The target is a DUF664 domain-containing protein from Rossellomorea marisflavi.

Target sequence: MIDYRITRKEGFDHKIGAMISMLEHTRSVTMEEVSGISREELEYMDDPGGNTIASLLMHIAAIEFVHQIISFEERELTEEEADIWGKALNLGNPANLHYQGLEVDEYLEALQRIRSVTVSSFSQLSDQWLDEERRWGNGVSYNFFYIWYHVMEDEINHRGQIRLLRRKYRERSN

Starting binder sequence: MRRRLTREELDREAEAAFQAAKEARRESLRANGEGDVEHELNMMELEFNAMRPYARKQVRERQ

All structures and outcomes described here are model predictions, not experimental measurements.

Design 1 applies H39F, R56K and R60T to the starting binder, which is the reference (the best design so far). Modelled with the target, this variant is seemingly a weaker binder, and it is not kept. In the reference, binder H39 hydrogen-bonds to target Y146, R56 forms a salt bridge with target E76, and R60 grazes target E79. Phenylalanine cannot make that hydrogen bond and threonine removes a charge, but the variant has no reliable pose to show which change matters.

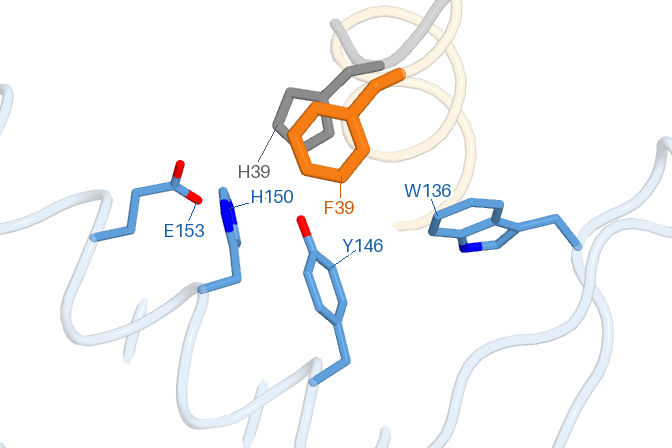
H39F is shown near target W136, Y146, H150 and E153, with the old side chain in gray, the new one in orange and target residues in blue. Throughout, dashed lines are the polar contacts of just the one model drawn; some don't hold up in repeat predictions, and the text doesn't count them.

Design 2 combines H39G, M43F and Y54L, which together push predicted binding sharply downward. All lie in the binder's second helix. In the reference, H39 bonds to target Y146, M43 rests against target W136, Y146 and H150, and Y54 lies over target A82, G86 and N90. The variant cannot be placed with confidence, and the loss cannot be assigned to one edit.

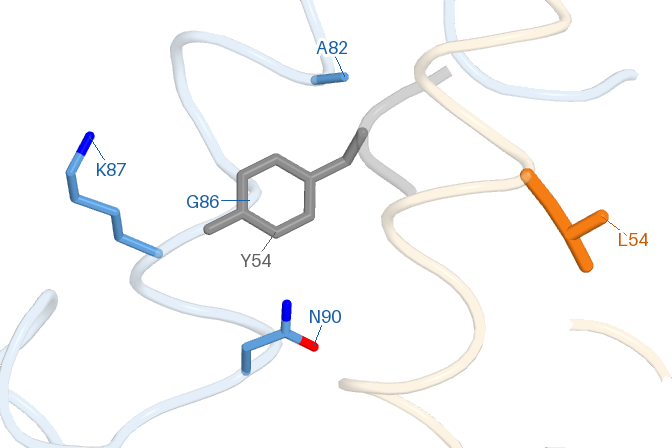
Y54L, overlaid on the earlier design's pose, is shown with target A82, G86, K87 and N90.

Design 3 carries K57A alone. Relative to the reference, this edit is predicted to strongly disfavor complex formation. Binder K57 forms a salt bridge with target D83, which the neutral methyl group of alanine cannot replace, and no dependable pose remains. The charge pair therefore appears important to the interface, and K57 stays.

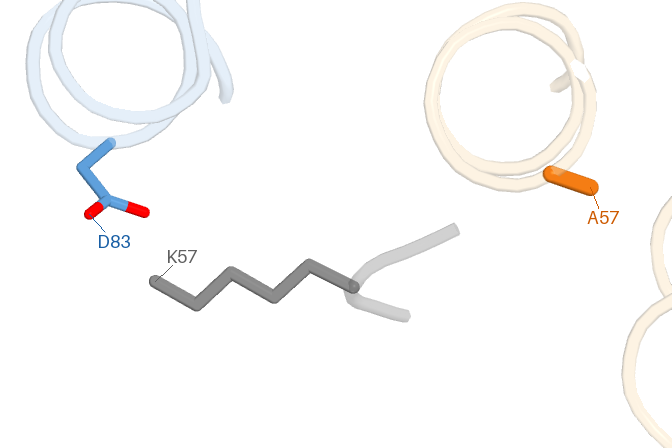
K57A, overlaid on the earlier design's pose, is shown with target D83.

Design 4, bearing M43K, R52A and Y54E, is expected to engage the target far less tightly than the reference does. M43K puts a charge where methionine meets the rings of target W136, Y146 and H150. Y54E adds an acid beside target A82 and G86, and R52A removes a glancing contact with target E76. Burying either new charge could be costly, although the uncertain pose leaves this untested.

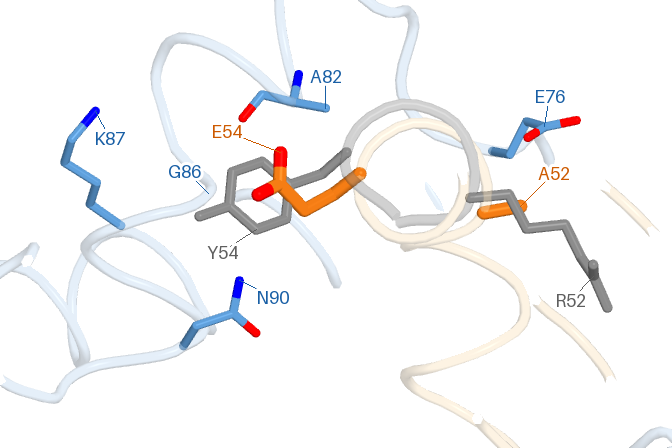
Y54E and R52A are shown with target E76, A82, G86, K87 and N90.

Design 5 isolates M43F. In the modelled complex it is seemingly no different as a binder, so the starting sequence remains the reference. Binder F43 keeps the methionine's contacts with target W136, Y146 and H150 and reaches I147, while binder N42 gains a backbone hydrogen bond to target W136. The ring fits without a net benefit here, which suggests that it does not by itself explain the loss in design 2.

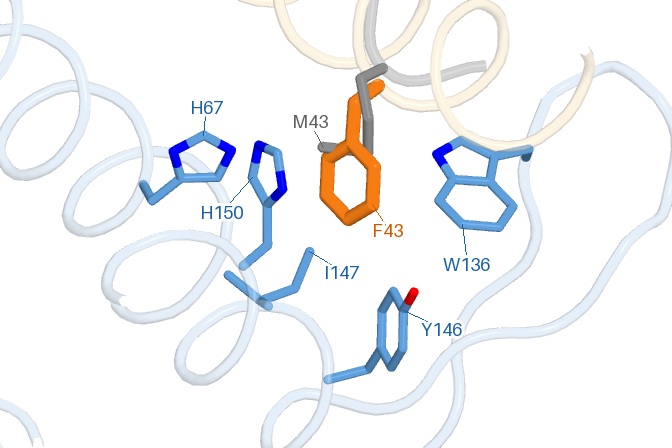
M43F is shown with target H67, W136, Y146, I147 and H150.

Design 6 introduces E47Y, which pushes predicted binding upward. Binder E47 lies only against target H67, whereas the tyrosine covers target I63, V66 and H67 and hydrogen-bonds to H150. An aromatic ring with a polar tip plausibly suits this mix of aliphatic side chains and histidines better than a carboxylate does. Nearby, binder N42 gains a backbone hydrogen bond to target W136, and M43 loses contact with target Y146. This design becomes the reference.

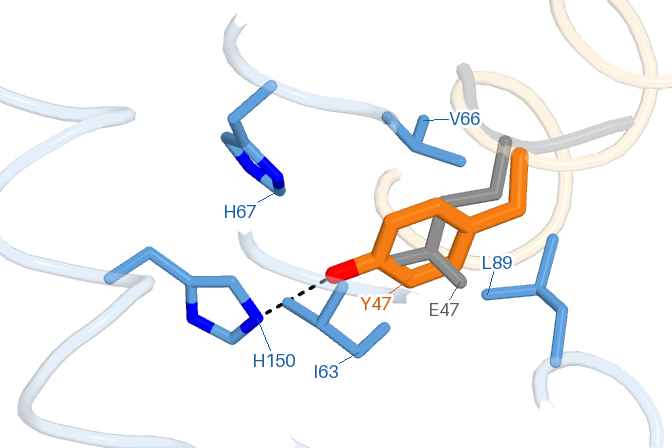
E47Y is shown with target I63, V66, H67, L89 and H150.

Design 7 adds N42I, P53S and Y54I. Relative to the new reference, the set is predicted to strongly disfavor complex formation, and it is dropped. Isoleucine lacks the amide with which binder N42 bonds to target N138. Serine gives up the proline ring that nestles against target E76, T78 and E79, and Y54I takes the aromatic ring away from target A82 and G86. Any of these could contribute, as the model settles on no clear arrangement.

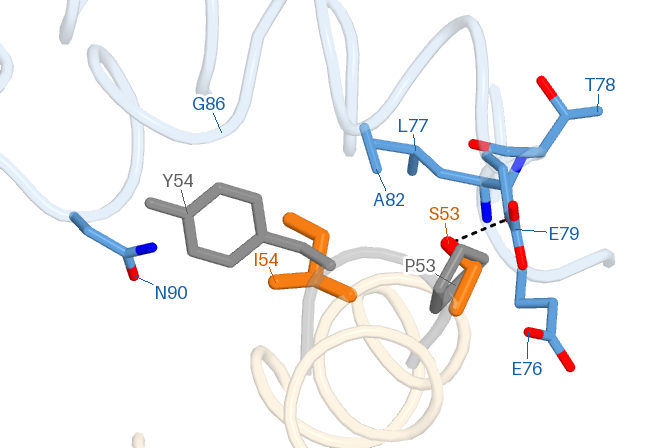
P53S and Y54I are shown with target E76, L77, T78, E79, A82, G86 and N90.

Design 8, bearing E40D, is computed to engage the target about as tightly as the reference does, and it is not retained. Neither acid at binder position 40 makes a lasting target contact, consistent with the neutral result. Elsewhere, binder M43 picks up target W136, E45 picks up target N138, and N42 loses its backbone bond to W136, with no evident net effect.

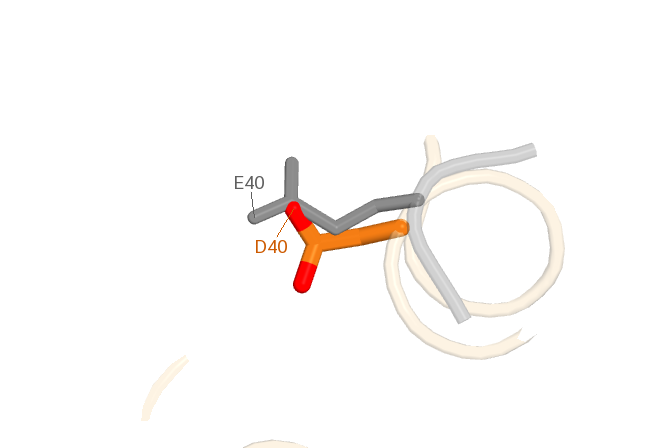
E40D is shown with no target residue close enough to be drawn.

Design 9 combines N42H, A50F and R56N. Modelled with the target, it is seemingly a much weaker binder, and the reference stands. Binder A50 sits against target I70 and makes a backbone-to-backbone hydrogen bond with target L77, a close approach that phenylalanine may obstruct. R56N also removes the charge that pairs with target E76, and N42H replaces the amide bonded to target N138. With no trustworthy pose, these explanations cannot be separated.

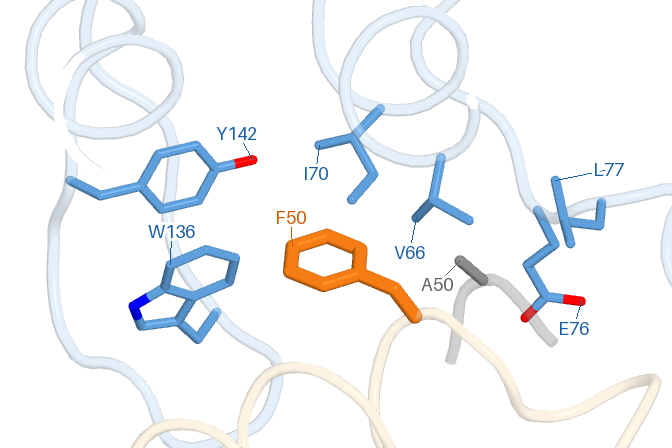
A50F is shown with target V66, I70, E76, L77, W136 and Y142.

Design 10 carries A50L alone, which pushes predicted binding downward and is not kept. The leucine retains target I70 and reaches V66, but the backbone hydrogen bond to target L77 disappears, and binder Y47 loses its own contact with V66. The smaller shifts seen in design 8 also recur. A larger side chain at position 50 probably holds the backbones apart and competes with Y47, a reading that also fits the result with A50F.

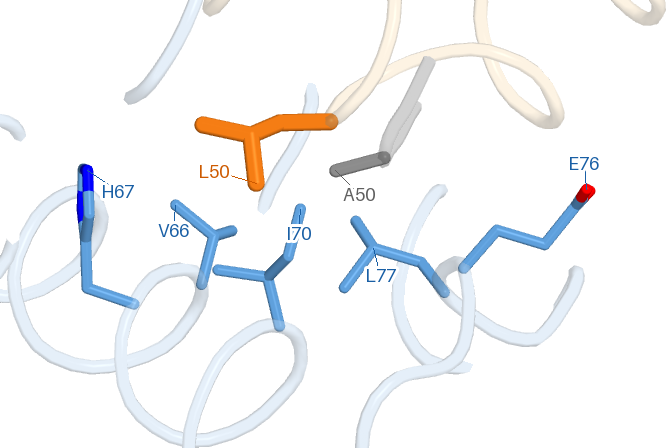
A50L is shown with target V66, H67, I70, E76 and L77.

Design 11 brings together E38M, M51L and P53V. Relative to the reference, they are predicted to strongly disfavor complex formation, and all are discarded. Binder E38 only brushes target N138, while M51 rests on target G86 and L89, and P53 on target E76, T78 and E79. Branched side chains may fit these surfaces less well than flexible methionine and compact proline, but the variant's placement is too uncertain to tell.

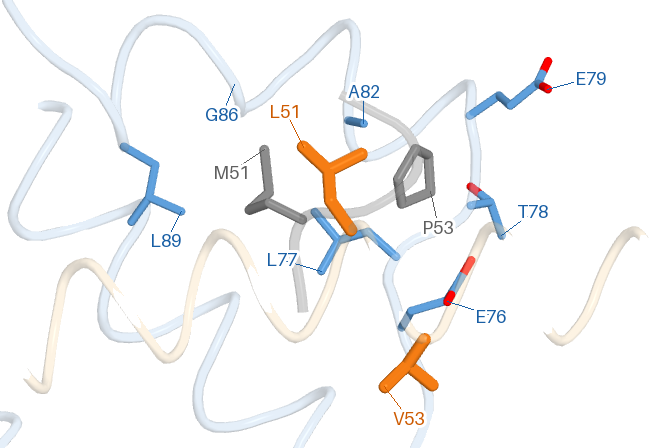
P53V and M51L, overlaid on the earlier design's pose, are shown with target E76, L77, T78, E79, A82, G86 and L89.

Design 12, bearing M43F now alongside Y47, is expected to engage the target more tightly than the reference does. In this background, binder M43 touches only target H150, whereas F43 contacts target H67, W136, Y146, I147 and H150. Binder Y47 gains a hydrogen bond to target H67, and N42 loses its backbone bond to target W136. The same edit is neutral in design 5, so the ring may help by filling a site that methionine covers poorly once Y47 is present. This design becomes the reference.

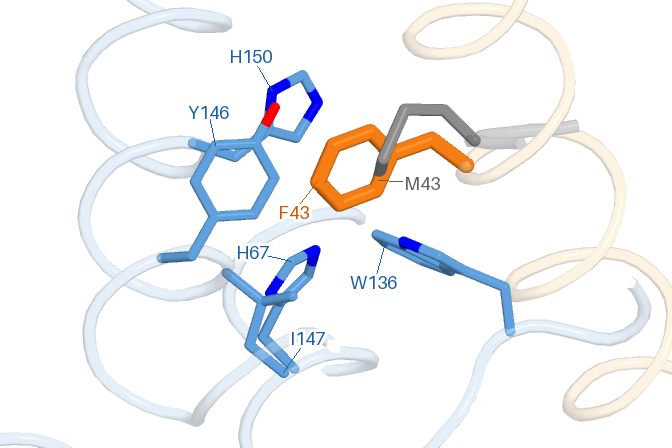
M43F is shown with target H67, W136, Y146, I147 and H150.

Design 13 introduces Y47F. In the modelled complex it is seemingly a much weaker binder, so Y47 stays. The phenylalanine still lies against target I63, V66 and H67 and even reaches I70, but the hydrogen bonds to target H67 and H150 are gone. Because only the hydroxyl is removed, the result suggests that nonpolar packing alone is insufficient beside these histidines.

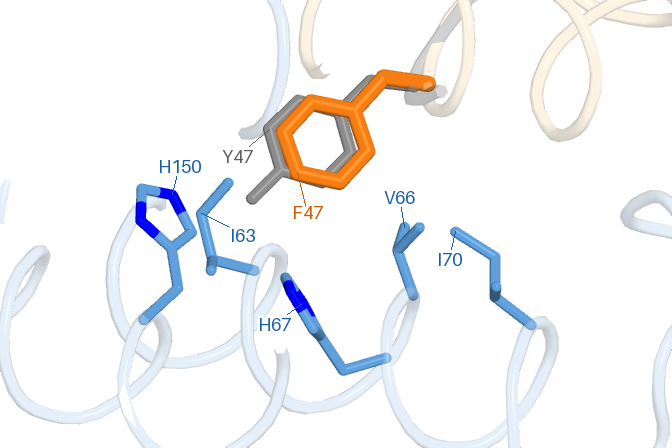
Y47F is shown with target I63, V66, H67, I70 and H150.

Design 14 carries R4P, which leaves predicted binding essentially where it is. Position 4 lies in a loop near the binder's N-terminus, and neither residue makes a persistent target contact there. Proline appears to be tolerated but is not carried forward.

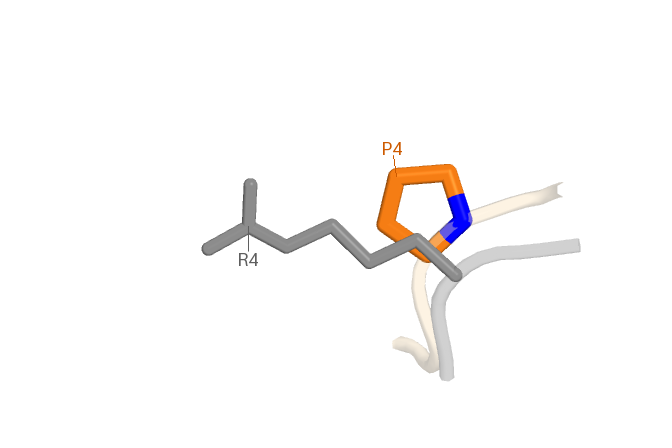
R4P is shown with no target residue close enough to be drawn.

Design 15 combines R30E, H39G and Y54Q. Relative to the reference, the set is predicted to favor complex formation, and it becomes the new reference. Binder Q54 trades the tyrosine's packing on target A82 and G86 for a hydrogen bond to target N90. G39 gives up the histidine's hydrogen bonds to target Y146 and E153, and position 30, in the first helix, stays clear of the target. Binder R7 also gains a salt bridge with target E76. The new polar contacts may outweigh those lost, but no single edit can be credited.

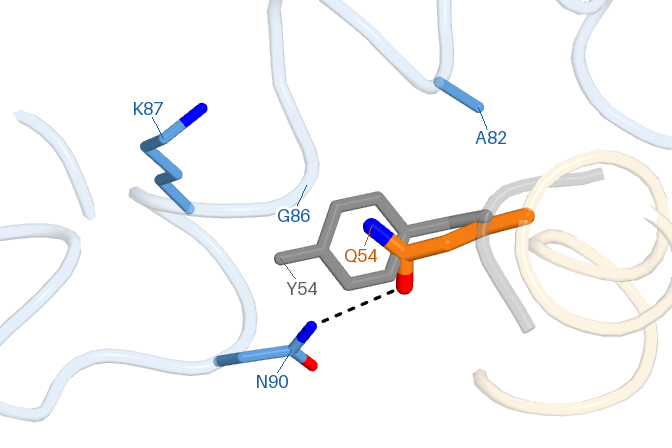
Y54Q is shown with target A82, G86, K87 and N90.

Design 16, bearing E45L, Y47L and R52Y, is expected to engage the target far less tightly than the reference does. Binder E45 and R52 only skim target G137 and E76, respectively, while Y47 covers target I63, V66 and H67. Leucine lacks both the ring and the hydroxyl, so Y47L is a plausible cause given design 13. The edits are not separated, however, and no convincing pose emerges.

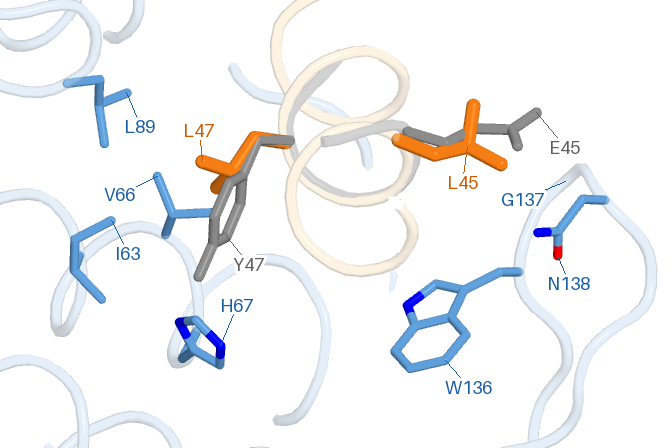
Y47L and E45L are shown with target I63, V66, H67, L89, W136, G137 and N138.

Design 15 is the best overall. It carries R30E, H39G, M43F, E47Y and Y54Q, has a confidently modelled interface, and is predicted to bind far better than the starting sequence.

Final binder sequence: MRRRLTREELDREAEAAFQAAKEARRESLEANGEGDVEGELNFMELYFNAMRPQARKQVRERQ

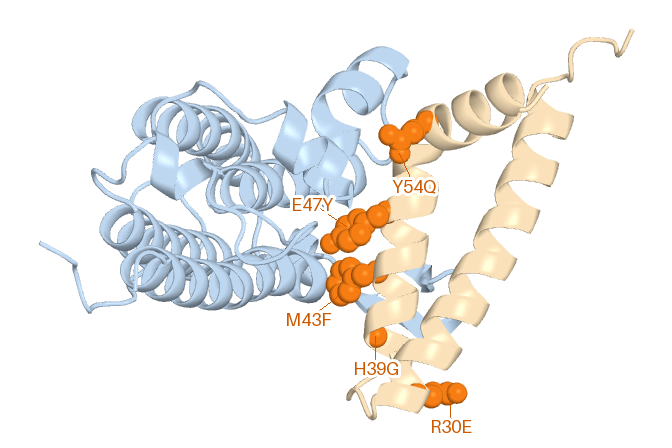
The final complex is shown with the target in pale blue, the binder in pale orange and side chains that differ from the start as orange spheres.

The predictions favor a binder whose second helix presents a largely nonpolar core. Phenylalanine at position 43 fills the site formed by target W136, Y146, I147 and H150, with a gain seen only alongside Y47. Tyrosine at 47 covers target I63, V66 and H67. Its hydroxyl appears important, although its hydrogen bonds to the histidines do not persist in the final model. Position 50 favors a small residue, alanine, that lets the backbone bond to target L77. Binder L46 against target I70 and W136, M51 against target A82 and L89, and P53 against target E76 to E79 complete the packing, though none is tested alone.

Around this core, the predictions favor polar and basic side chains. The amides of binder N42 and Q54 bond to target N138 and N90. Binder R7 and R56 pair with target E76, R60 with target E79, and K57 with target D83, the only one of these pairs probed by a single edit. Binder positions 4 and 40 tolerate the changes tried, and H39 appears dispensable in the final background. The changes most clearly disfavored are removing the charge at 57, removing the hydroxyl at 47 and adding bulk at 50.